# Mutating a helical minibinder against a YhcH/YjgK/YiaL family protein

The binder covered a patch of β-strands and adjoining loops on a YhcH/YjgK/YiaL family protein from Ligilactobacillus. On this surface, exposed methionine, isoleucine and phenylalanine side chains lay among lysines and acidic residues.

Target sequence: MIIANIKDLDRYSSLSNNMDKACQFLQNLNLDSVKVGSFDIDDNNVNGSCIEYVADGVPGKMFENHENYIDIHLTVAGIEQMAISSYDSVQVIQDYDEEKDIAFFQGEVEQLVKLYPGNCLVTFPEDLHQPKVRYDDNLVRKVVLKVKI

Starting binder, 71 residues: NLSASAKKEANEYRDTLPDEEKELFEMMKSHFEDDLAAKGAGSGDDEEDAALIRDFLEDIEEMFEKYKRNQ

Predicted structure:
């Protein structure tokens, strides 16, 4: 996984063409005015959305991963926590679904990452992650990009 | 965004669950809704959204069946 400030995220743009497209999109995004909705950045190669919620999740209850996509989580407003674990510390609760590109797990939280506005968390397939872990009662606004590997 | 009838169907299923399963259901549903938003799916059309929610609920039923067997 990668934890970075948005202003430094382009350090990782050379990982792939799709990662470069994602970094360029985020650099040009007006974070003060981004609205809830979906982004079509490059069809199935790079897409995402802006979402809002109050983070109230119970840590360790529902980790997820993807086999064909990297996630980029950018906190825009509010604060959330994301729980991180590994295959060795969890049990599968839903097997990998090839059509949806997802599996679900529950178990021990190996890391708990607090994400302030402007913080990015990049998760690869091996990074089992649970978003929406509670920090406080404030609204969280977040951009999530899906970057095809 | 899912139609009102699809949301009602999901809520009716949730209300049949024991309290300890409701929390996991809501987390799975929240993820499903985020995934629909990311893909530009969930148009608010009753027929399209009914198919999406039915597929989700089938997956959830399978998950809870496996969970009970592993206890």
């Amino acid at each position: 996984m990668i934890i970075a400030n948005i202003k430094d995220l382009d350090r990782y743009s050379s990982l792939s063409n799709n990662m470069d497209k994602a970094c360029q999109f985020l650099q040009n995004l007006n974070l003060d005015s981004v609205k809830v909705g979906s982004f079509d950045i490059d069809d199935n190669n790079v897409n995402g959305s802006c979402i809002e919620y109050v983070a109230d999740g119970v840590p360790g209850k529902m980790f997820e991963n993807h086999e064909n996509y990297i996630d980029i989580h950018l906190t825009v407003a509010g604060i959330e926590q994301m729980a991180i674990s590994s295959y060795d510390s969890v049990q599968v609760i839903q097997d990998y679904d090839e059509e949806k590109d997802i599996a679900f797990f529950q178990g021990e939280v190996e890391q708990l990452v607090k994400l302030y506005p402007g913080n990015c968390l990049v998760t690869f397939p091996e990074d089992l992650h649970q978003p929406k872990v509670r920090y406080d009662d404030n609204l969280v606004r977040k951009v999530v990009l899906k970057v095809k590997i | 965004n899912l139609s009102a009838s699809a949301k009602k169907e999901a809520n009716e299923y949730r209300d049949t669950l024991p309290d300890e399963e409701k929390e996991l259901f809501e987390m799975m549903k929240s993820h499903f809704e985020d995934d629909l938003a990311a893909k530009g799916a969930g148009s608010g059309d009753d027929e399209e959204d009914a198919a999406l929610i039915r597929d989700f609920l089938e997956d959830i039923e399978e998950m809870f069946e496996k969970y009970k067997r592993n206890q």

All structures and all effects on binding described here were computed by a predictive model, and none was measured.

The binder's helix 2 made most of the starting interface. Its L24, M27 and M28 gathered around target M62, while H31 hydrogen-bonded to target E64. Binder E23 paired with target K61, and binder S30 and D34 both engaged target K132. From helix 3, M63 rested on target I93, and D59 and K66 formed salt bridges with target K100 and D95. Each design was built from the best one so far, called the baseline, and compared with it.

## 1. L24→V + A38→P

With these helix 2 mutations, predicted affinity fell. Binder L24 had rested against target M62 and I93, while A38 had only grazed target S38, G48 and S49. The mutant could not be placed reliably, so its contacts were unknown. Valine's shorter reach or proline's disruption of the helix could have been responsible.

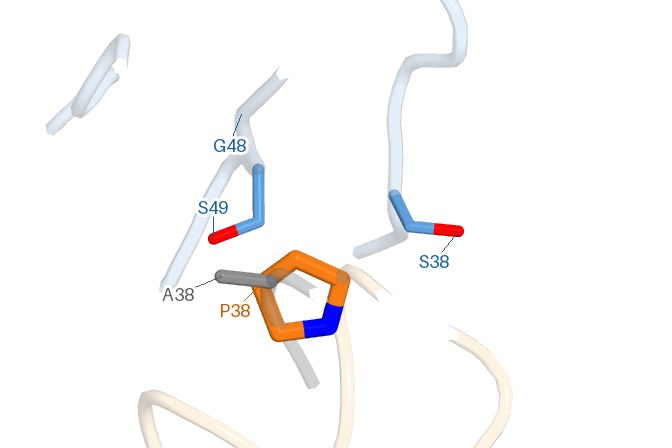
A38→P is overlaid on the earlier pose near target S38, G48 and S49, with the old side chain gray, the new one orange and target residues blue. Each close-up shows one of several predicted models, with close polar atoms joined by dashes; the description keeps to bonds found in a majority of the models.

## 2. E23→D + D55→S

This pair was predicted to be neutral. The shorter aspartate gave up E23's salt bridge to target K61 and merely brushed target V58, suggesting that the bridge was dispensable. Position 55, on helix 3, had no persistent target contact with either side chain.

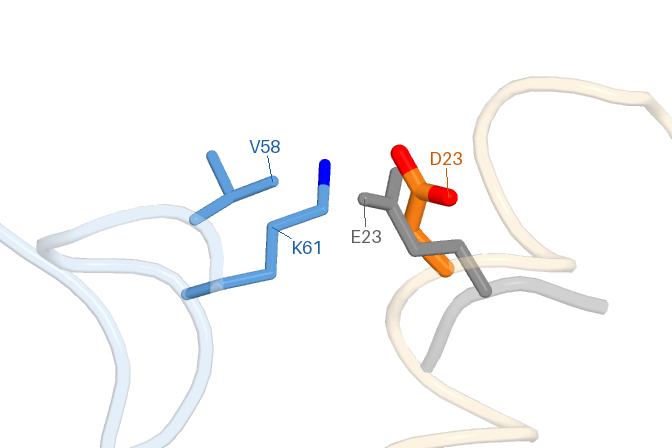
E23→D is shown with target V58 and K61.

## 3. E26→R + M27→L

Predicted affinity stayed about level. Binder E26 had made no stable contact, whereas arginine reached target D56 through a salt bridge and a hydrogen bond to its backbone. Leucine preserved M27's packing against target K61 and M62. Exposed ion pairs compete with water, which may explain why the new one brought no net gain.

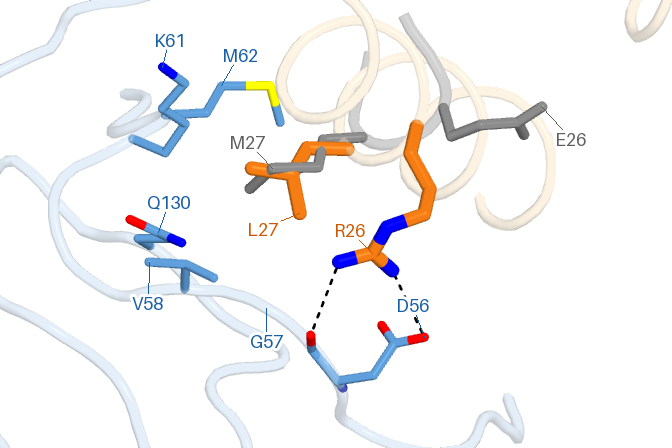
E26→R and M27→L appear with target D56, K61, M62 and nearby residues.

## 4. E23→R + L24→Q

The design was predicted to bind worse, and no dependable bound structure emerged. Arginine put a positive charge where E23 had paired with target K61, and glutamine put a polar amide where L24 had met target M62 and I93. Either mismatch could have contributed.

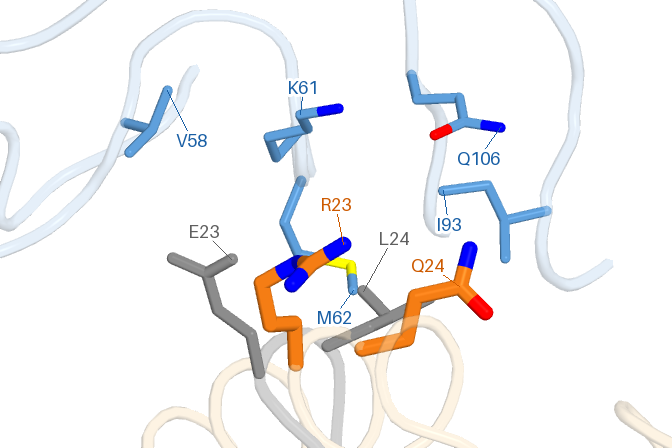
E23→R and L24→Q are drawn with target V58, K61, M62, I93 and Q106.

## 5. M63→W + K66→Y

These helix 3 mutations were predicted to be deleterious. Binder M63 had lain against target I93, and K66 had bridged to target D95. Tryptophan may have been too bulky, and tyrosine could not keep the ion pair, but the modelled placement was too uncertain to check either idea.

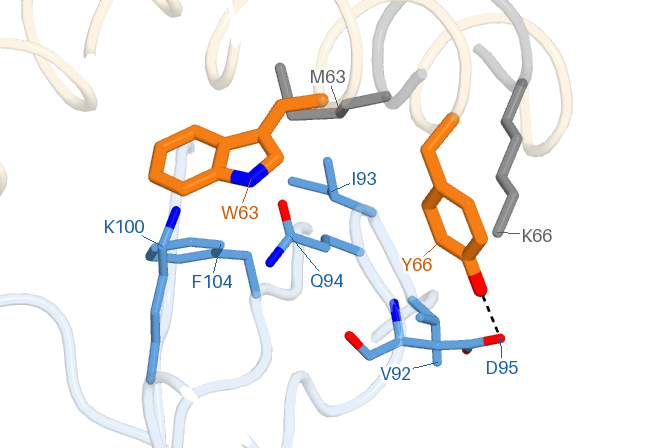
M63→W and K66→Y are shown with target residues including I93, Q94 and D95.

## 6. L24→G + D34→T

Predicted affinity fell, and the binder had no well-defined position on the target. Glycine removed the side chain that had covered target M62 and I93, and it also tends to loosen helices. Binder D34 had leaned on target I51 and formed a salt bridge with target K132, which uncharged threonine could not reproduce.

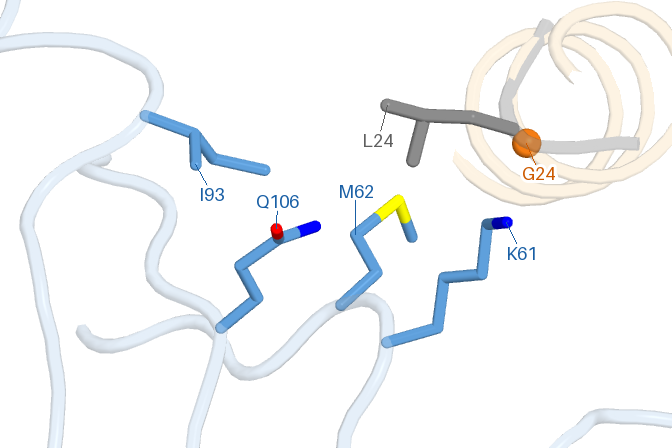
L24→G is superimposed on the earlier pose beside target K61, M62, I93 and Q106.

## 7. M28→L + A38→Y

The design was predicted to bind about as well as the baseline. Leucine took over M28's contacts with target M62 and F104. Where A38 had hardly reached the surface, tyrosine lay against target N47 and G48 and hydrogen-bonded to N47. This edge of the site apparently had room for a ring.

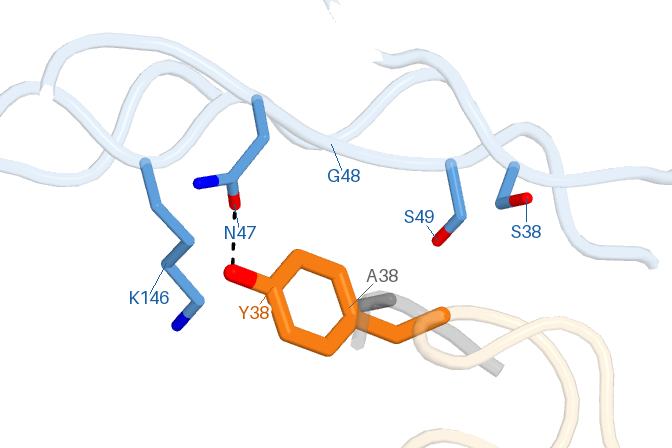
A38→Y appears with target S38, N47, G48, S49 and K146.

## 8. E23→V + S30→Q + A37→K + A38→N

Together these mutations lowered predicted affinity. Binder E23 had paired with target K61 and S30 had hydrogen-bonded to target K132, while the two alanines had made little or no contact. With four changes and no trustworthy model of the complex, the cause could not be assigned.

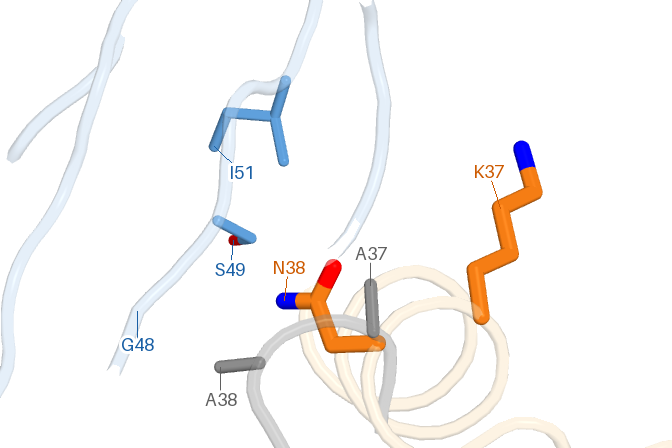
A37→K and A38→N are drawn near target G48, S49 and I51.

## 9. E23→W + D34→Y

The double mutant was predicted to bind worse, and its orientation on the target was unresolved. Large aromatics replaced the acids that had paired with target K61 and K132. Since design 2 had tolerated losing the K61 bridge, the lost K132 bridge or the added bulk seemed the likelier cause. The starting binder remained the baseline.

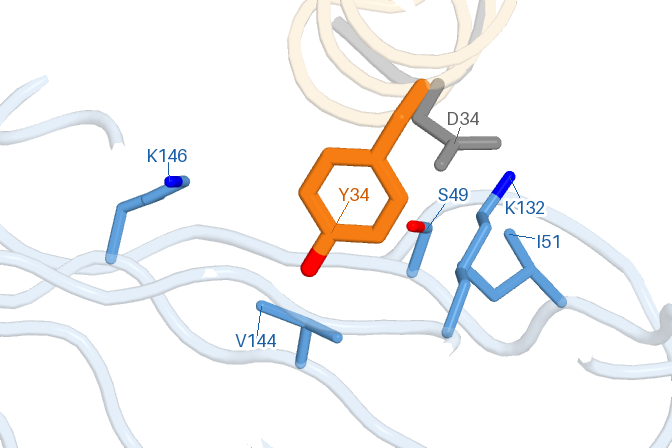
D34→Y is laid onto the earlier pose among target S49, I51, K132, V144 and K146.

## 10. E20→D + A37→V

Predicted affinity rose sharply. Binder A37 had made no lasting contact, but valine settled against target G37 and I51. Glycine leaves an open spot on a strand, which a compact, branched hydrophobic group can cover. At binder position 20, aspartate only lost a faint contact with target K61. The contacts therefore pointed toward valine, although neither mutation was tested alone. Both were carried into the new baseline.

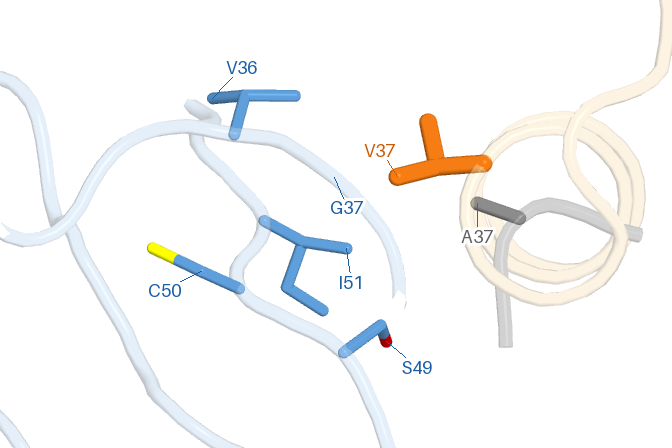
A37→V is shown with target V36, G37, S49, C50 and I51.

## 11. M28→Y + S30→E

This pair was predicted to be strongly deleterious. Tyrosine kept M28's packing against target M62 and F104 and added a hydrogen bond to target Q94. Glutamate turned S30's hydrogen bond with target K132 into a salt bridge, but also came close to negatively charged target D56. Elsewhere, binder E23 regained its bridge to target K61. Charge repulsion, or strain from fitting the rigid ring, may have outweighed these added contacts.

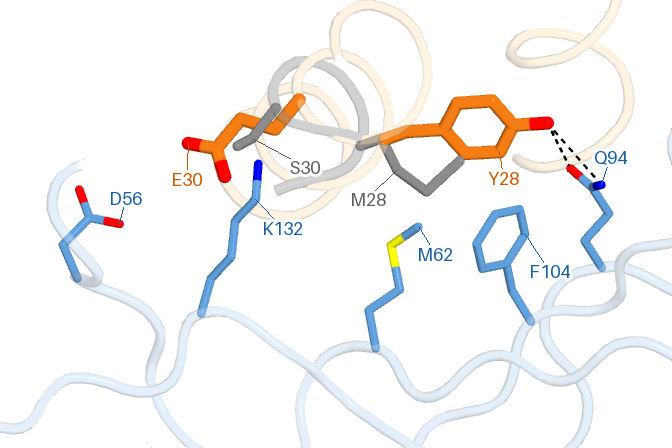
M28→Y and S30→E appear with target D56, M62, Q94, F104 and K132.

## 12. H31→R + M63→F

The design was predicted to bind better. In the baseline, binder H31 lay against target I102 and F104. Arginine retained both contacts and added packing and a salt bridge with target E64, which plausibly offset its closeness to positively charged target K146. Phenylalanine met target I93 and Q94, as M63 had.

Elsewhere on helix 3, D59 no longer approached like-charged target D97, and K66 lost its bridge to target D95. The two mutations' contributions could not be separated, and both joined the baseline.

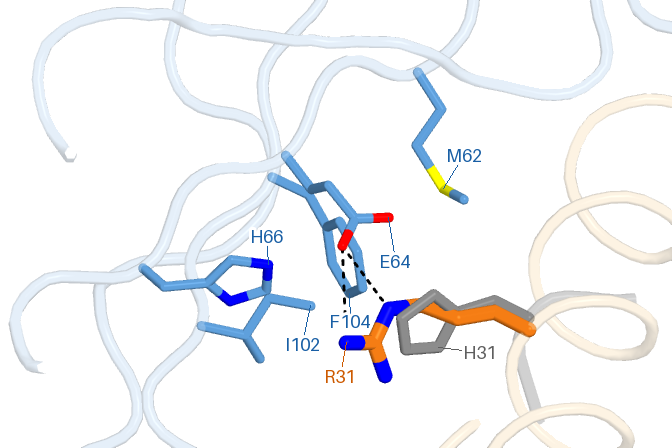
H31→R is drawn with target M62, E64, H66, I102 and F104.

## 13. L24→I + M28→R + A38→F + F63→M

The combination was predicted to be neutral and was not kept. Isoleucine only skimmed target M62 and Q106, whereas L24 had packed against target M62 and I93. Arginine retained M28's partners and hydrogen-bonded to target Q94. Binder F38 spread over target N47, G48, S49 and K146, and the restored M63 still met target I93 and Q94.

Other contacts shifted too: binder D55 gained a bridge to target K100, for example, while binder Y67 left target I93. Gains and losses may have cancelled.

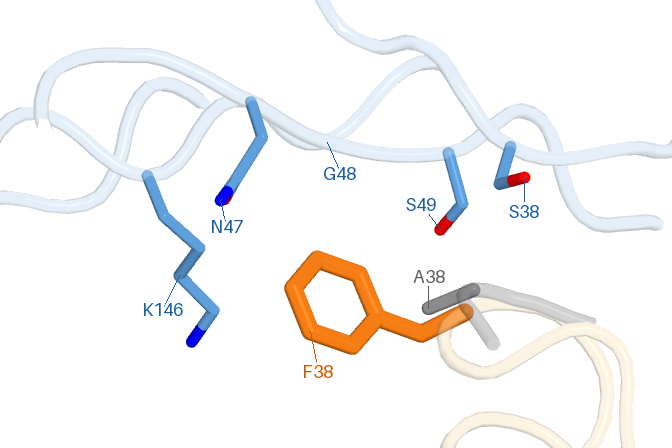
A38→F is shown beside target S38, N47, G48, S49 and K146.

## 14. D20→N + R31→E + V37→D + Y67→F

Predicted affinity fell steeply. The charge reversal at binder position 31 exchanged contacts with target E64, I102 and F104 for a salt bridge to target K132. Binder V37 had covered target V36, G37 and I51, but aspartate scarcely reached V36. Phenylalanine kept Y67's contact with target I93 and lost its hydrogen bond to target Q106. Binder position 20 lost only a glancing contact. Placing acids against nonpolar patches seemed the likeliest cause, though no mutation was isolated.

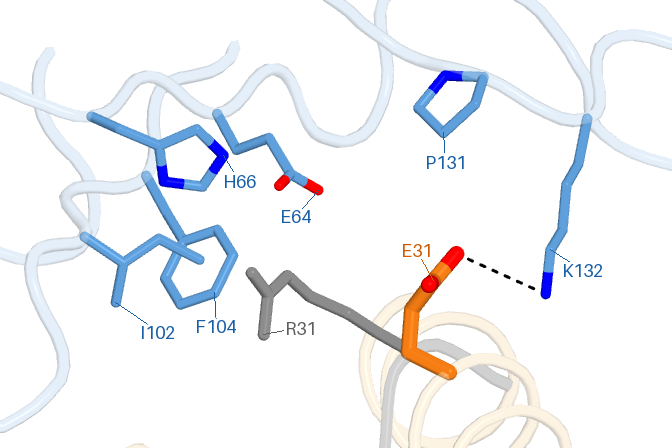
R31→E appears with target E64, H66, I102, F104, P131 and K132.

## 15. S5→D + M28→R + I60→Q + E62→K

This set was predicted to be beneficial, and all four mutations entered the baseline. Arginine stayed against target M62, gave up M28's contact with target F104 and hydrogen-bonded to target Q94. Position 5 on helix 1 and positions 60 and 62 on helix 3 had no consistent target contact before or after. Because M28→R had also appeared in neutral design 13, the contacts did not fully explain the gain.

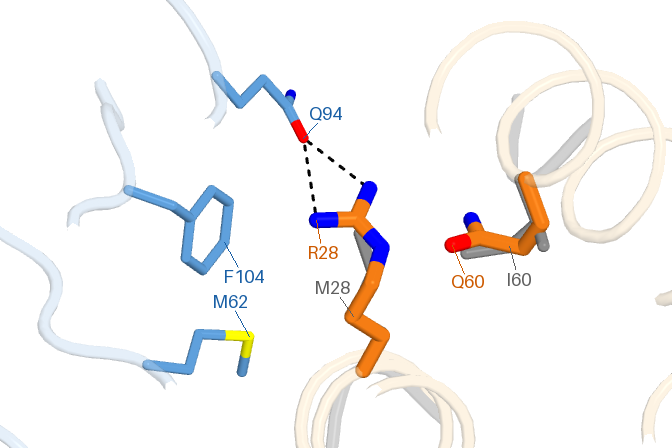
M28→R and I60→Q are shown with target M62, Q94 and F104.

## 16. E23→Y + D34→F

The design was predicted to bind much worse and gave no credible bound arrangement. Binder E23 had been only lightly touching target V58 and K61, whereas D34 had rested on target I51 and paired with target K132. As in design 9, losing that ion pair or introducing two bulky rings could have disrupted the fit.

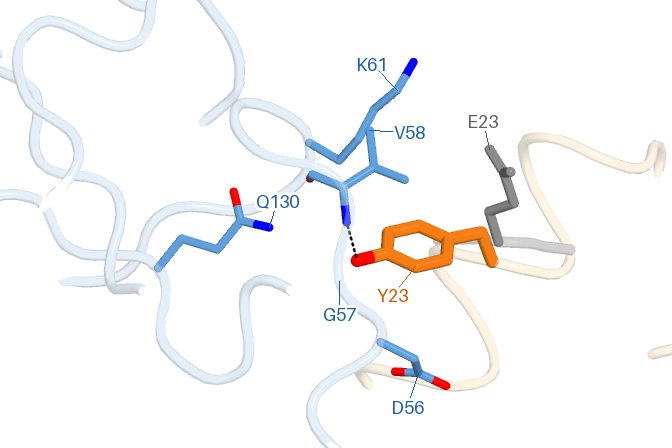
E23→Y is drawn with target D56, G57, V58, K61 and Q130.

## The final design and what the target favored

Design 15 was the best overall and was predicted to bind far better than the starting binder. It carried S5→D + E20→D + M28→R + H31→R + A37→V + I60→Q + E62→K + M63→F.

Final sequence: NLSADAKKEANEYRDTLPDDEKELFEMRKSRFEDDLVAKGAGSGDDEEDAALIRDFLEDQEKFFEKYKRNQ

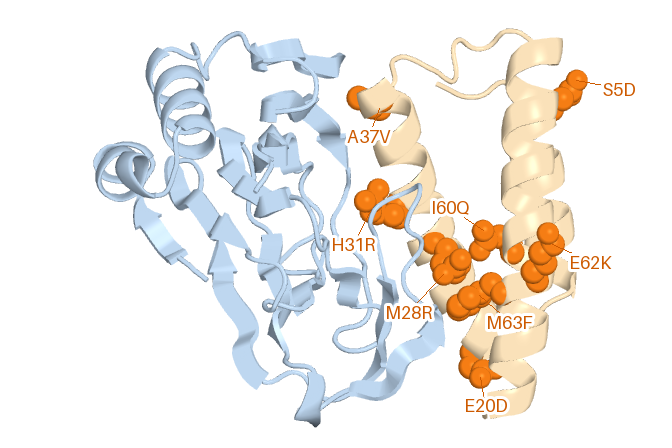
The final complex is shown with the target pale blue, the binder pale orange and side chains that differ from the start as orange spheres.

The predictions favored nonpolar side chains over three patches. Binder positions 24 and 27 covered target M62 with residues about the size of leucine or methionine. A compact valine at binder position 37 covered target V36, G37 and I51. On helix 3, phenylalanine or methionine at 63 joined Y67 against target I93, with the tyrosine also hydrogen-bonding to target Q106.

Around these patches, the predictions favored matched polar partners. Binder R31 paired with target E64 while lying on target F104, and binder R28 combined packing on target M62 with a hydrogen bond to target Q94. Binder S30 and D34 held target K132, and binder D59 paired with target K100.

The binder changes to avoid, each seen only alongside other mutations, were smaller or polar residues at 24, acids at 30, 31 or 37, and loss of the aspartate at 34. Tyrosine at 28, proline at 38, tryptophan at 63 and non-acidic residues at 23 also appeared only in designs with lower predicted affinity. Extra contacts at the rim, from arginine at 26 or an aromatic at 38, were tolerated but came with no predicted gain.